# Editing a nanobody against a DUF1508 domain-containing protein

The nanobody covers a surface made of strands, loops and one face of a helix on a DUF1508 domain-containing protein from Alphaproteobacteria. Nonpolar side chains lie among charged and polar ones across this site.

Target: MDKLYYERRDYSVVVKNRAPPPKAWRWEIYRAGNANPIKQSPIYFDTTAAARRAGKDALKMLLNKLFA

Starting nanobody: QVQLVESGGGLVQAGASLRLSCAASGSIDYDFTSAFGWYRQAPGKQRELVAAIATFYGYTNYADSVKGRFTISRDRAKNMVYLQMNSLKPEDTAVYYCNFISYIGDTKYDSWGQGTQVTVSS

Numbering runs sequentially along each chain and follows no antibody scheme. Of the nanobody's binding loops, CDR1 reaches target Trp27, Lys39 and the helix, CDR2 spans the helix and the loop around target Ile43, and CDR3 meets target Gln40 and Pro42.

All structures and binding effects here come from computation, not measurement. Each round is compared with the parent sequence, the best design up to that point.

## Round 1: tyrosine 57 to phenylalanine, serine 102 to isoleucine

This pair is computed to be favorable, and both edits enter the parent sequence. Without its hydroxyl, the ring at CDR2 position 57 still lies against target Asp57 and also reaches Met61, a suitable nonpolar partner. CDR3 position 102 has no lasting contact before or after, although neighboring Ile101 now meets target Pro42. Neither edit can be credited alone.

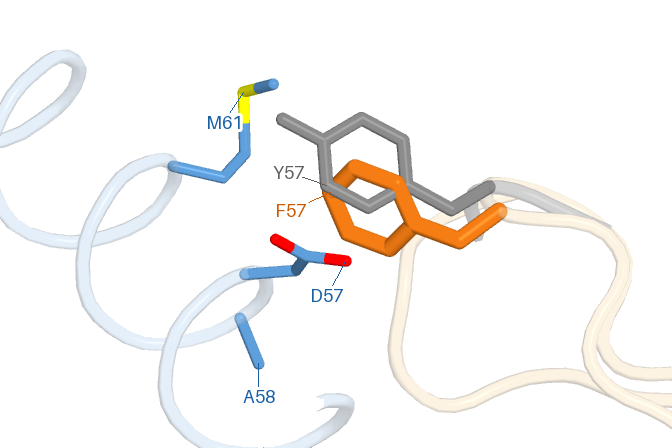
Tyrosine 57 to phenylalanine near target Asp57, Ala58 and Met61, with the old side chain gray, the new one orange and target residues blue. These views use one predicted model apiece and draw its polar contacts as dashes; the text goes by what most predictions agree on, which may be fewer bonds.

## Round 2: serine 34 to glycine, tyrosine 59 to phenylalanine

The variant ranks far worse and is discarded. In the parent sequence, Ser34 of CDR1 grazes target Pro42, while Tyr59 of CDR2 rests on target Phe45 and Ala54 and hydrogen-bonds to Asp57. The variant cannot be placed reliably. Phenylalanine's inability to make that bond, or glycine's flexibility, may be responsible.

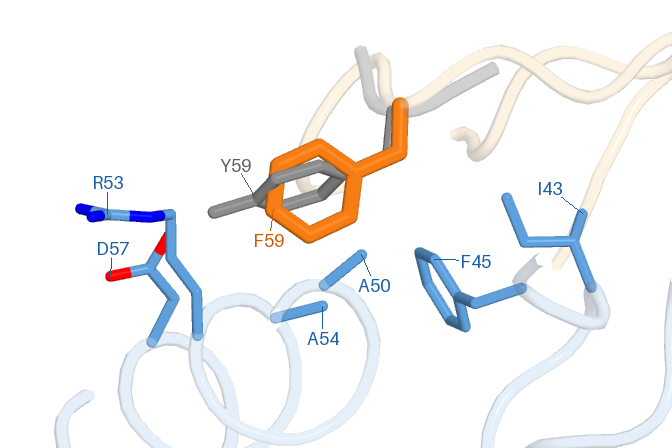
Tyrosine 59 to phenylalanine, overlaid on the parent pose, near target Phe45, Ala54 and Asp57.

## Round 3: threonine 55 to valine, phenylalanine 57 to tyrosine, isoleucine 101 to threonine

These edits are predicted to destabilize the complex and are dropped. CDR2 position 55 stays unengaged, and the restored Tyr57 adds target Ala58 to its partners as binder Phe32 loses it. In CDR3, the smaller, polar Thr101 gives up target Pro42, a plausible but unisolated cost.

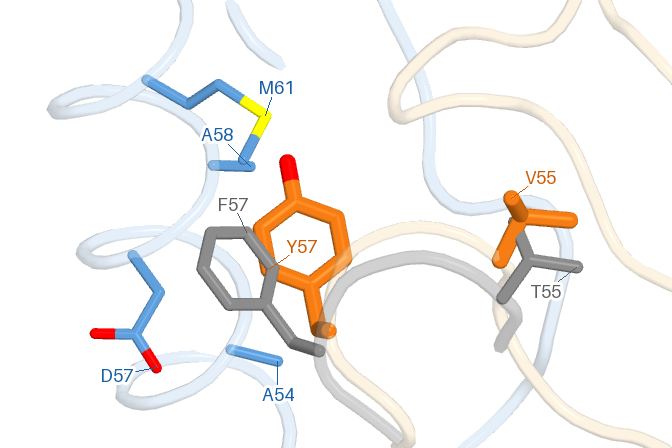
Phenylalanine 57 to tyrosine and threonine 55 to valine, with target Ala54, Asp57, Ala58 and Met61.

## Round 4: serine 34 to proline

Proline is computed to be strongly unfavorable, so serine stays. Ser34 only brushes target Pro42, yet the edit leaves no dependable binding arrangement. Proline restricts the backbone and lacks an amide hydrogen, so it may distort CDR1.

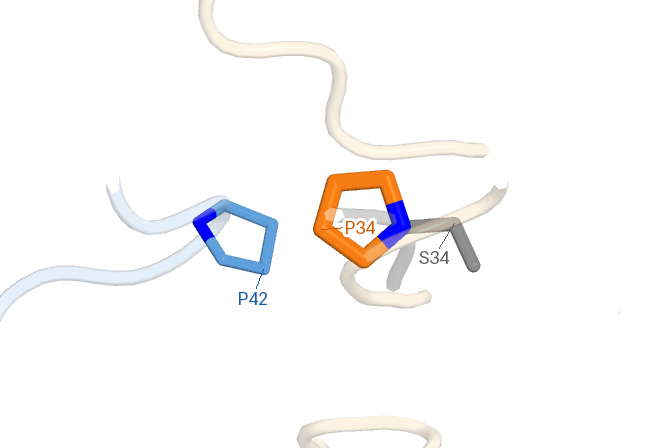
Serine 34 to proline, overlaid on the parent pose, beside target Pro42.

## Round 5: glycine 105 to aspartate, aspartate 106 to glutamate

The ranking hardly moves, and the parent sequence stands. CDR3 position 105 goes from skimming target Ile38 and Gln40 to skimming only Gln40. The longer Glu106 exchanges faint contacts with target Asn36, Pro37 and Gln40 for a firmer one with Asn36. This edge appears to tolerate the added charge.

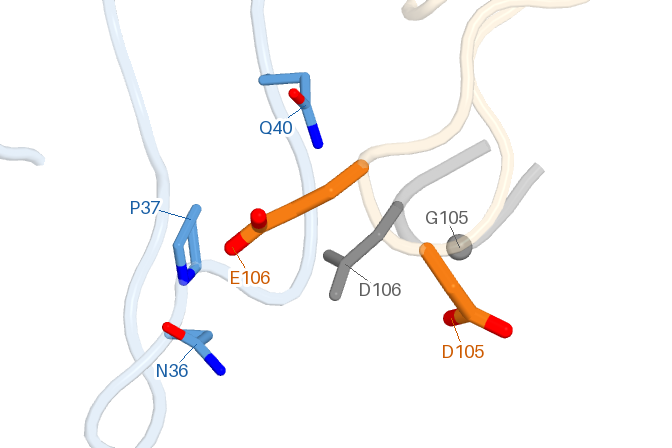
Aspartate 106 to glutamate and glycine 105 to aspartate, with target Asn36, Pro37 and Gln40.

## Round 6: serine 34 to arginine, tyrosine 59 to phenylalanine

Predicted to destabilize the complex greatly, this pair is rejected. Its position on the target is uncertain. Arginine may crowd the spot where serine grazed target Pro42, and phenylalanine again lacks the hydroxyl that bonds to target Asp57.

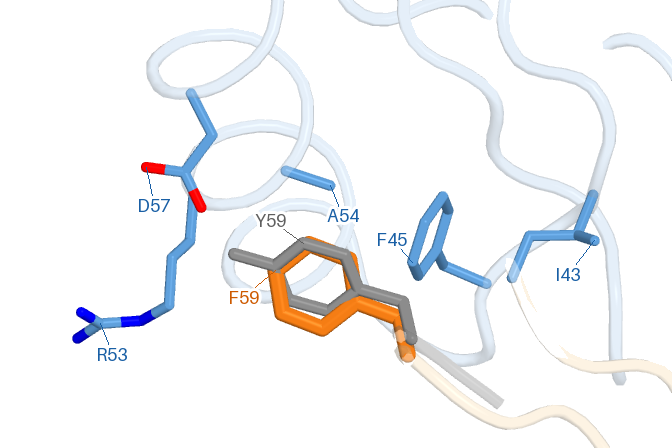
Tyrosine 59 to phenylalanine, superimposed on the parent pose, among target Ile43, Phe45, Ala54 and Asp57.

## Round 7: threonine 33 to isoleucine, tyrosine 59 to arginine, glycine 105 to serine

Together these rank far worse, and none is kept. They alter binder Thr33 against target Lys39, Tyr59 against the target helix, and the lightly engaged Gly105. With no trustworthy structure for the variant, the contacts cannot apportion the loss.

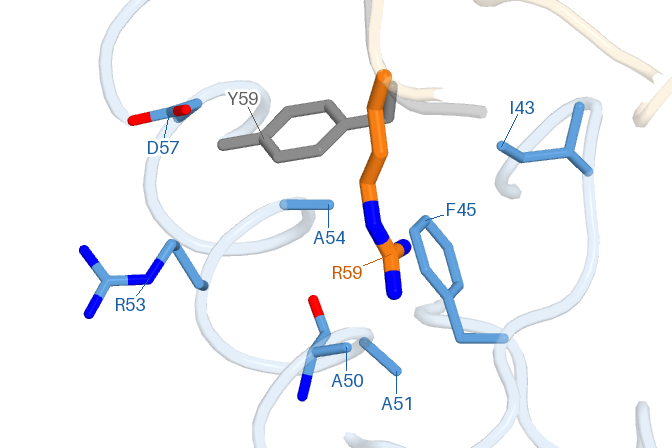
Tyrosine 59 to arginine, overlaid on the parent pose, near target Phe45, Arg53, Ala54 and Asp57.

## Round 8: phenylalanine 32 to isoleucine, alanine 35 to phenylalanine

This CDR1 pair is computed to be highly unfavorable and is set aside. Binder Phe32 nestles among target Trp27, Lys39, Ala58, Met61 and Leu62, and binder Ala35 sits against target Pro42. The variant finds no convincing placement. Branched isoleucine may fit the first site poorly, or phenylalanine may overfill the second.

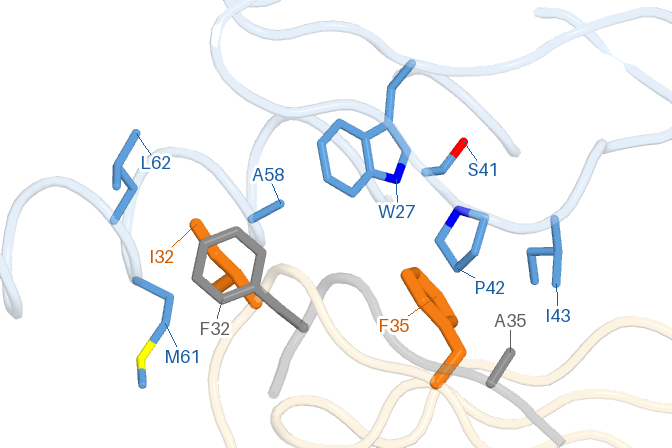
Phenylalanine 32 to isoleucine and alanine 35 to phenylalanine, with target Trp27, Pro42, Ala58, Met61 and Leu62.

## Round 9: phenylalanine 32 to methionine

Methionine is predicted to stabilize the complex and joins the parent sequence. It touches the same target residues as the ring did, so the contacts alone do not explain the gain. Its flexible, unbranched chain may conform better to this largely nonpolar patch.

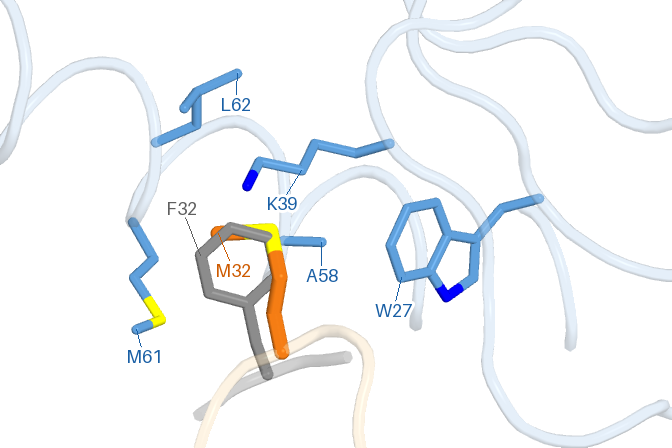
Phenylalanine 32 to methionine among target Trp27, Lys39, Ala58, Met61 and Leu62.

## Round 10: tyrosine 59 to arginine

Alone, this edit ranks far worse, and tyrosine is retained. The binding geometry becomes uncertain. Although arginine could in principle pair with target Asp57, it probably cannot replace the ring against target Phe45 and Ala54. This edit could account for the result of round 7.

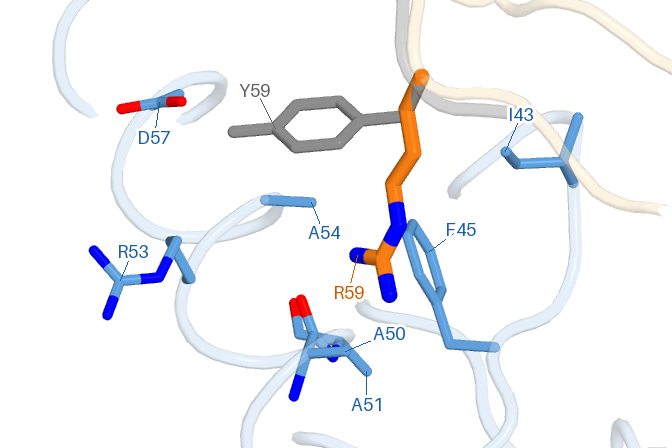
Tyrosine 59 to arginine, superimposed on the parent pose, beside target Phe45, Arg53, Ala54 and Asp57.

## Round 11: isoleucine 101 to phenylalanine

The larger CDR3 residue is computed to be unfavorable and is not adopted. It still meets target Pro42. Binder Asp31 gains a salt bridge to target Lys39 and binder Tyr59 reaches target Ile43, but the backbone of framework Tyr62 loses its hydrogen bond to target Lys23. The ring may shift the whole nanobody into a poorer fit.

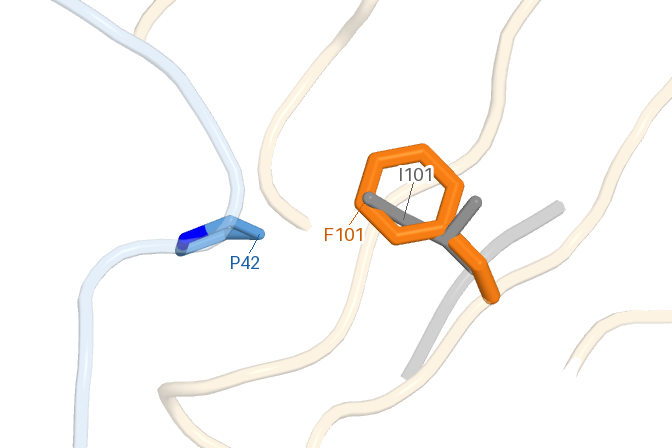
Isoleucine 101 to phenylalanine beside target Pro42.

## Round 12: tyrosine 103 to aspartate

Aspartate is predicted to destabilize the complex severely, so the parent sequence holds. The CDR3 tyrosine lies across target Gln40 and Pro42. Aspartate offers only a hydrogen bond to Gln40, while binder Gly105 loses its backbone bond to that residue. A small charged group apparently cannot replace the broad ring.

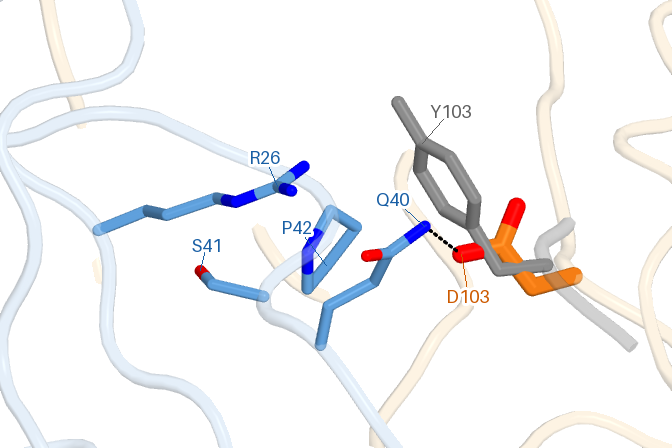
Tyrosine 103 to aspartate with target Arg26, Gln40, Ser41 and Pro42.

## Round 13: isoleucine 101 to leucine, isoleucine 104 to valine

This CDR3 pair ranks about level and is not carried forward. Leucine preserves the contact with target Pro42, and binder position 104 remains unengaged. Binder Tyr103 gains target Ser41, and binder Asp106 settles against target Pro37 and hydrogen-bonds to Gln40. Losing the bond from binder Tyr62 to target Lys23 may offset these gains.

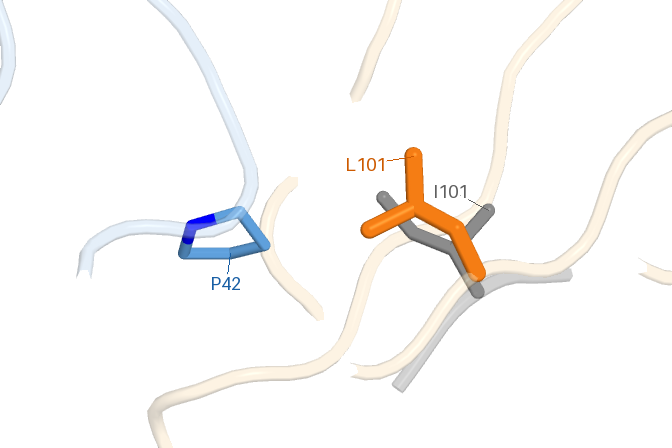
Isoleucine 101 to leucine beside target Pro42.

## Round 14: aspartate 29 to serine, isoleucine 101 to leucine

The computed effect is roughly neutral, leaving the parent sequence unchanged. Neither residue at CDR1 position 29 engages the target consistently, and leucine again meets target Pro42 as its isomer does.

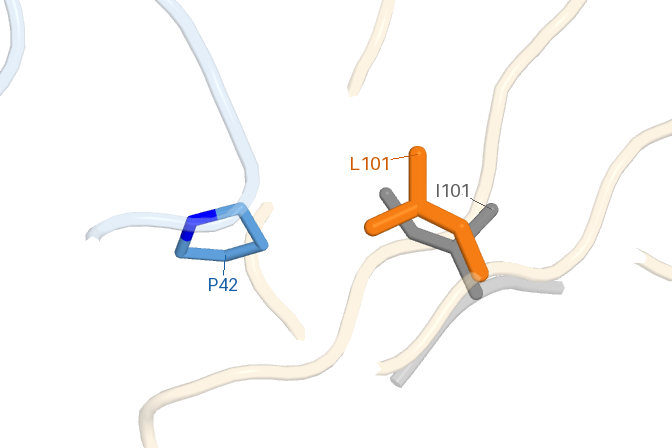
Isoleucine 101 to leucine, shown with target Pro42.

## Round 15: tyrosine 59 to leucine, asparagine 61 to aspartate

These CDR2 edits rank far worse and are dropped. No reliable complex emerges. Leucine lacks tyrosine's ring and hydroxyl. Binder Asn61 leans on target Lys23 and hydrogen-bonds to the backbone of target Tyr44, a bond that aspartate, lacking a side-chain donor, may be unable to keep.

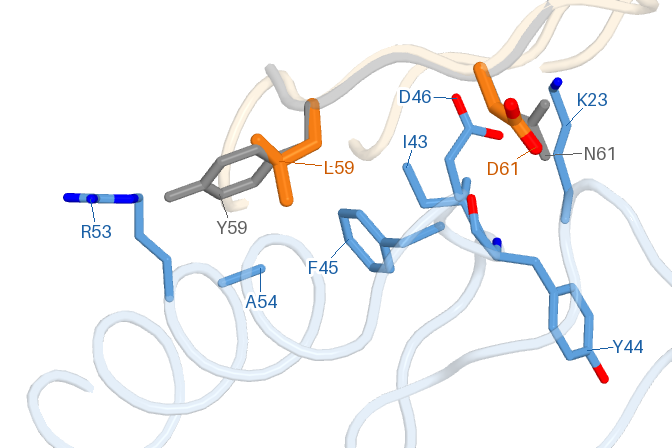
Tyrosine 59 to leucine and asparagine 61 to aspartate, overlaid on the parent pose, near target Lys23, Tyr44, Phe45 and Ala54.

## Round 16: isoleucine 101 to leucine, aspartate 106 to threonine, aspartate 110 to glutamate

This CDR3 combination is computed to be favorable and is kept. Leu101 maintains contact with target Pro42, while binder position 110 stays unengaged. Uncharged Thr106 rests against target Asn36 and Pro37, which aspartate only grazed, although binder Gly105 loses its backbone bond to target Gln40. Since earlier leucine variants were neutral, threonine is a plausible contributor, but it is never tested alone.

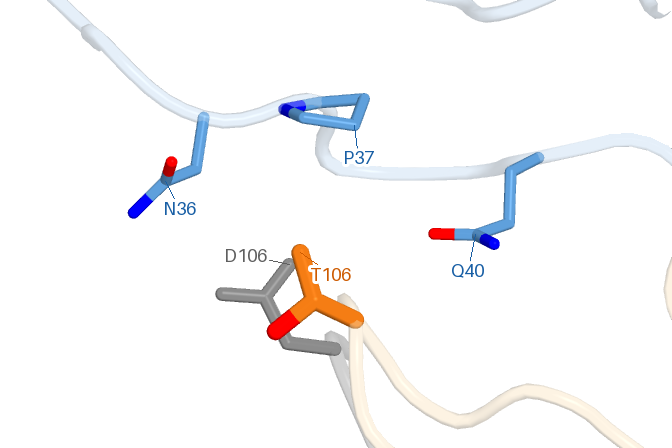
Aspartate 106 to threonine with target Asn36, Pro37 and Gln40.

## The resulting design

The best design comes from round 16 and ranks far better than the start, with a confidently predicted interface. Its edited residues are Met32, Phe57, Leu101, Ile102, Thr106 and Glu110.

Final nanobody: QVQLVESGGGLVQAGASLRLSCAASGSIDYDMTSAFGWYRQAPGKQRELVAAIATFFGYTNYADSVKGRFTISRDRAKNMVYLQMNSLKPEDTAVYYCNFLIYIGTTKYESWGQGTQVTVSS

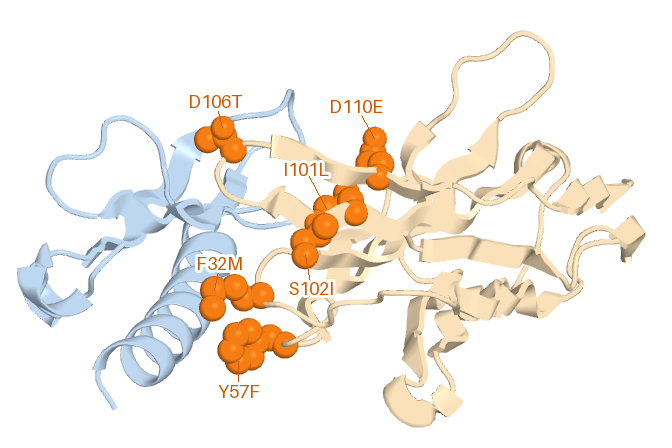
The final complex, with the target pale blue, the nanobody pale orange and side chains that differ from the start as orange spheres.

## What this target wants from a binder

The predictions favor a nonpolar side chain at binder position 32, with methionine ahead of phenylalanine, between target Trp27 and the helix. They favor tyrosine at 59, combining a ring against target Phe45 and Ala54 with a hydrogen bond to Asp57, and tyrosine at 103 over target Gln40 and Pro42. Binder position 101 suits leucine or isoleucine against that same proline.

Binder Phe57 and Thr106 belong to favorable combinations, though their separate effects are unknown. The modelled interface also retains the hydrogen bond from binder Asn61 to target Tyr44, and has framework salt bridges from Asp64 to target Lys23 and from Lys67 to target Asp46.

On the binder, the predictions argue directly against proline at 34, arginine at 59, phenylalanine at 101 and aspartate at 103. Every variant replacing Ser34 or Tyr59 ranks far worse. So do those replacing Thr33, Ala35 or Asn61, but that evidence comes only from combined edits.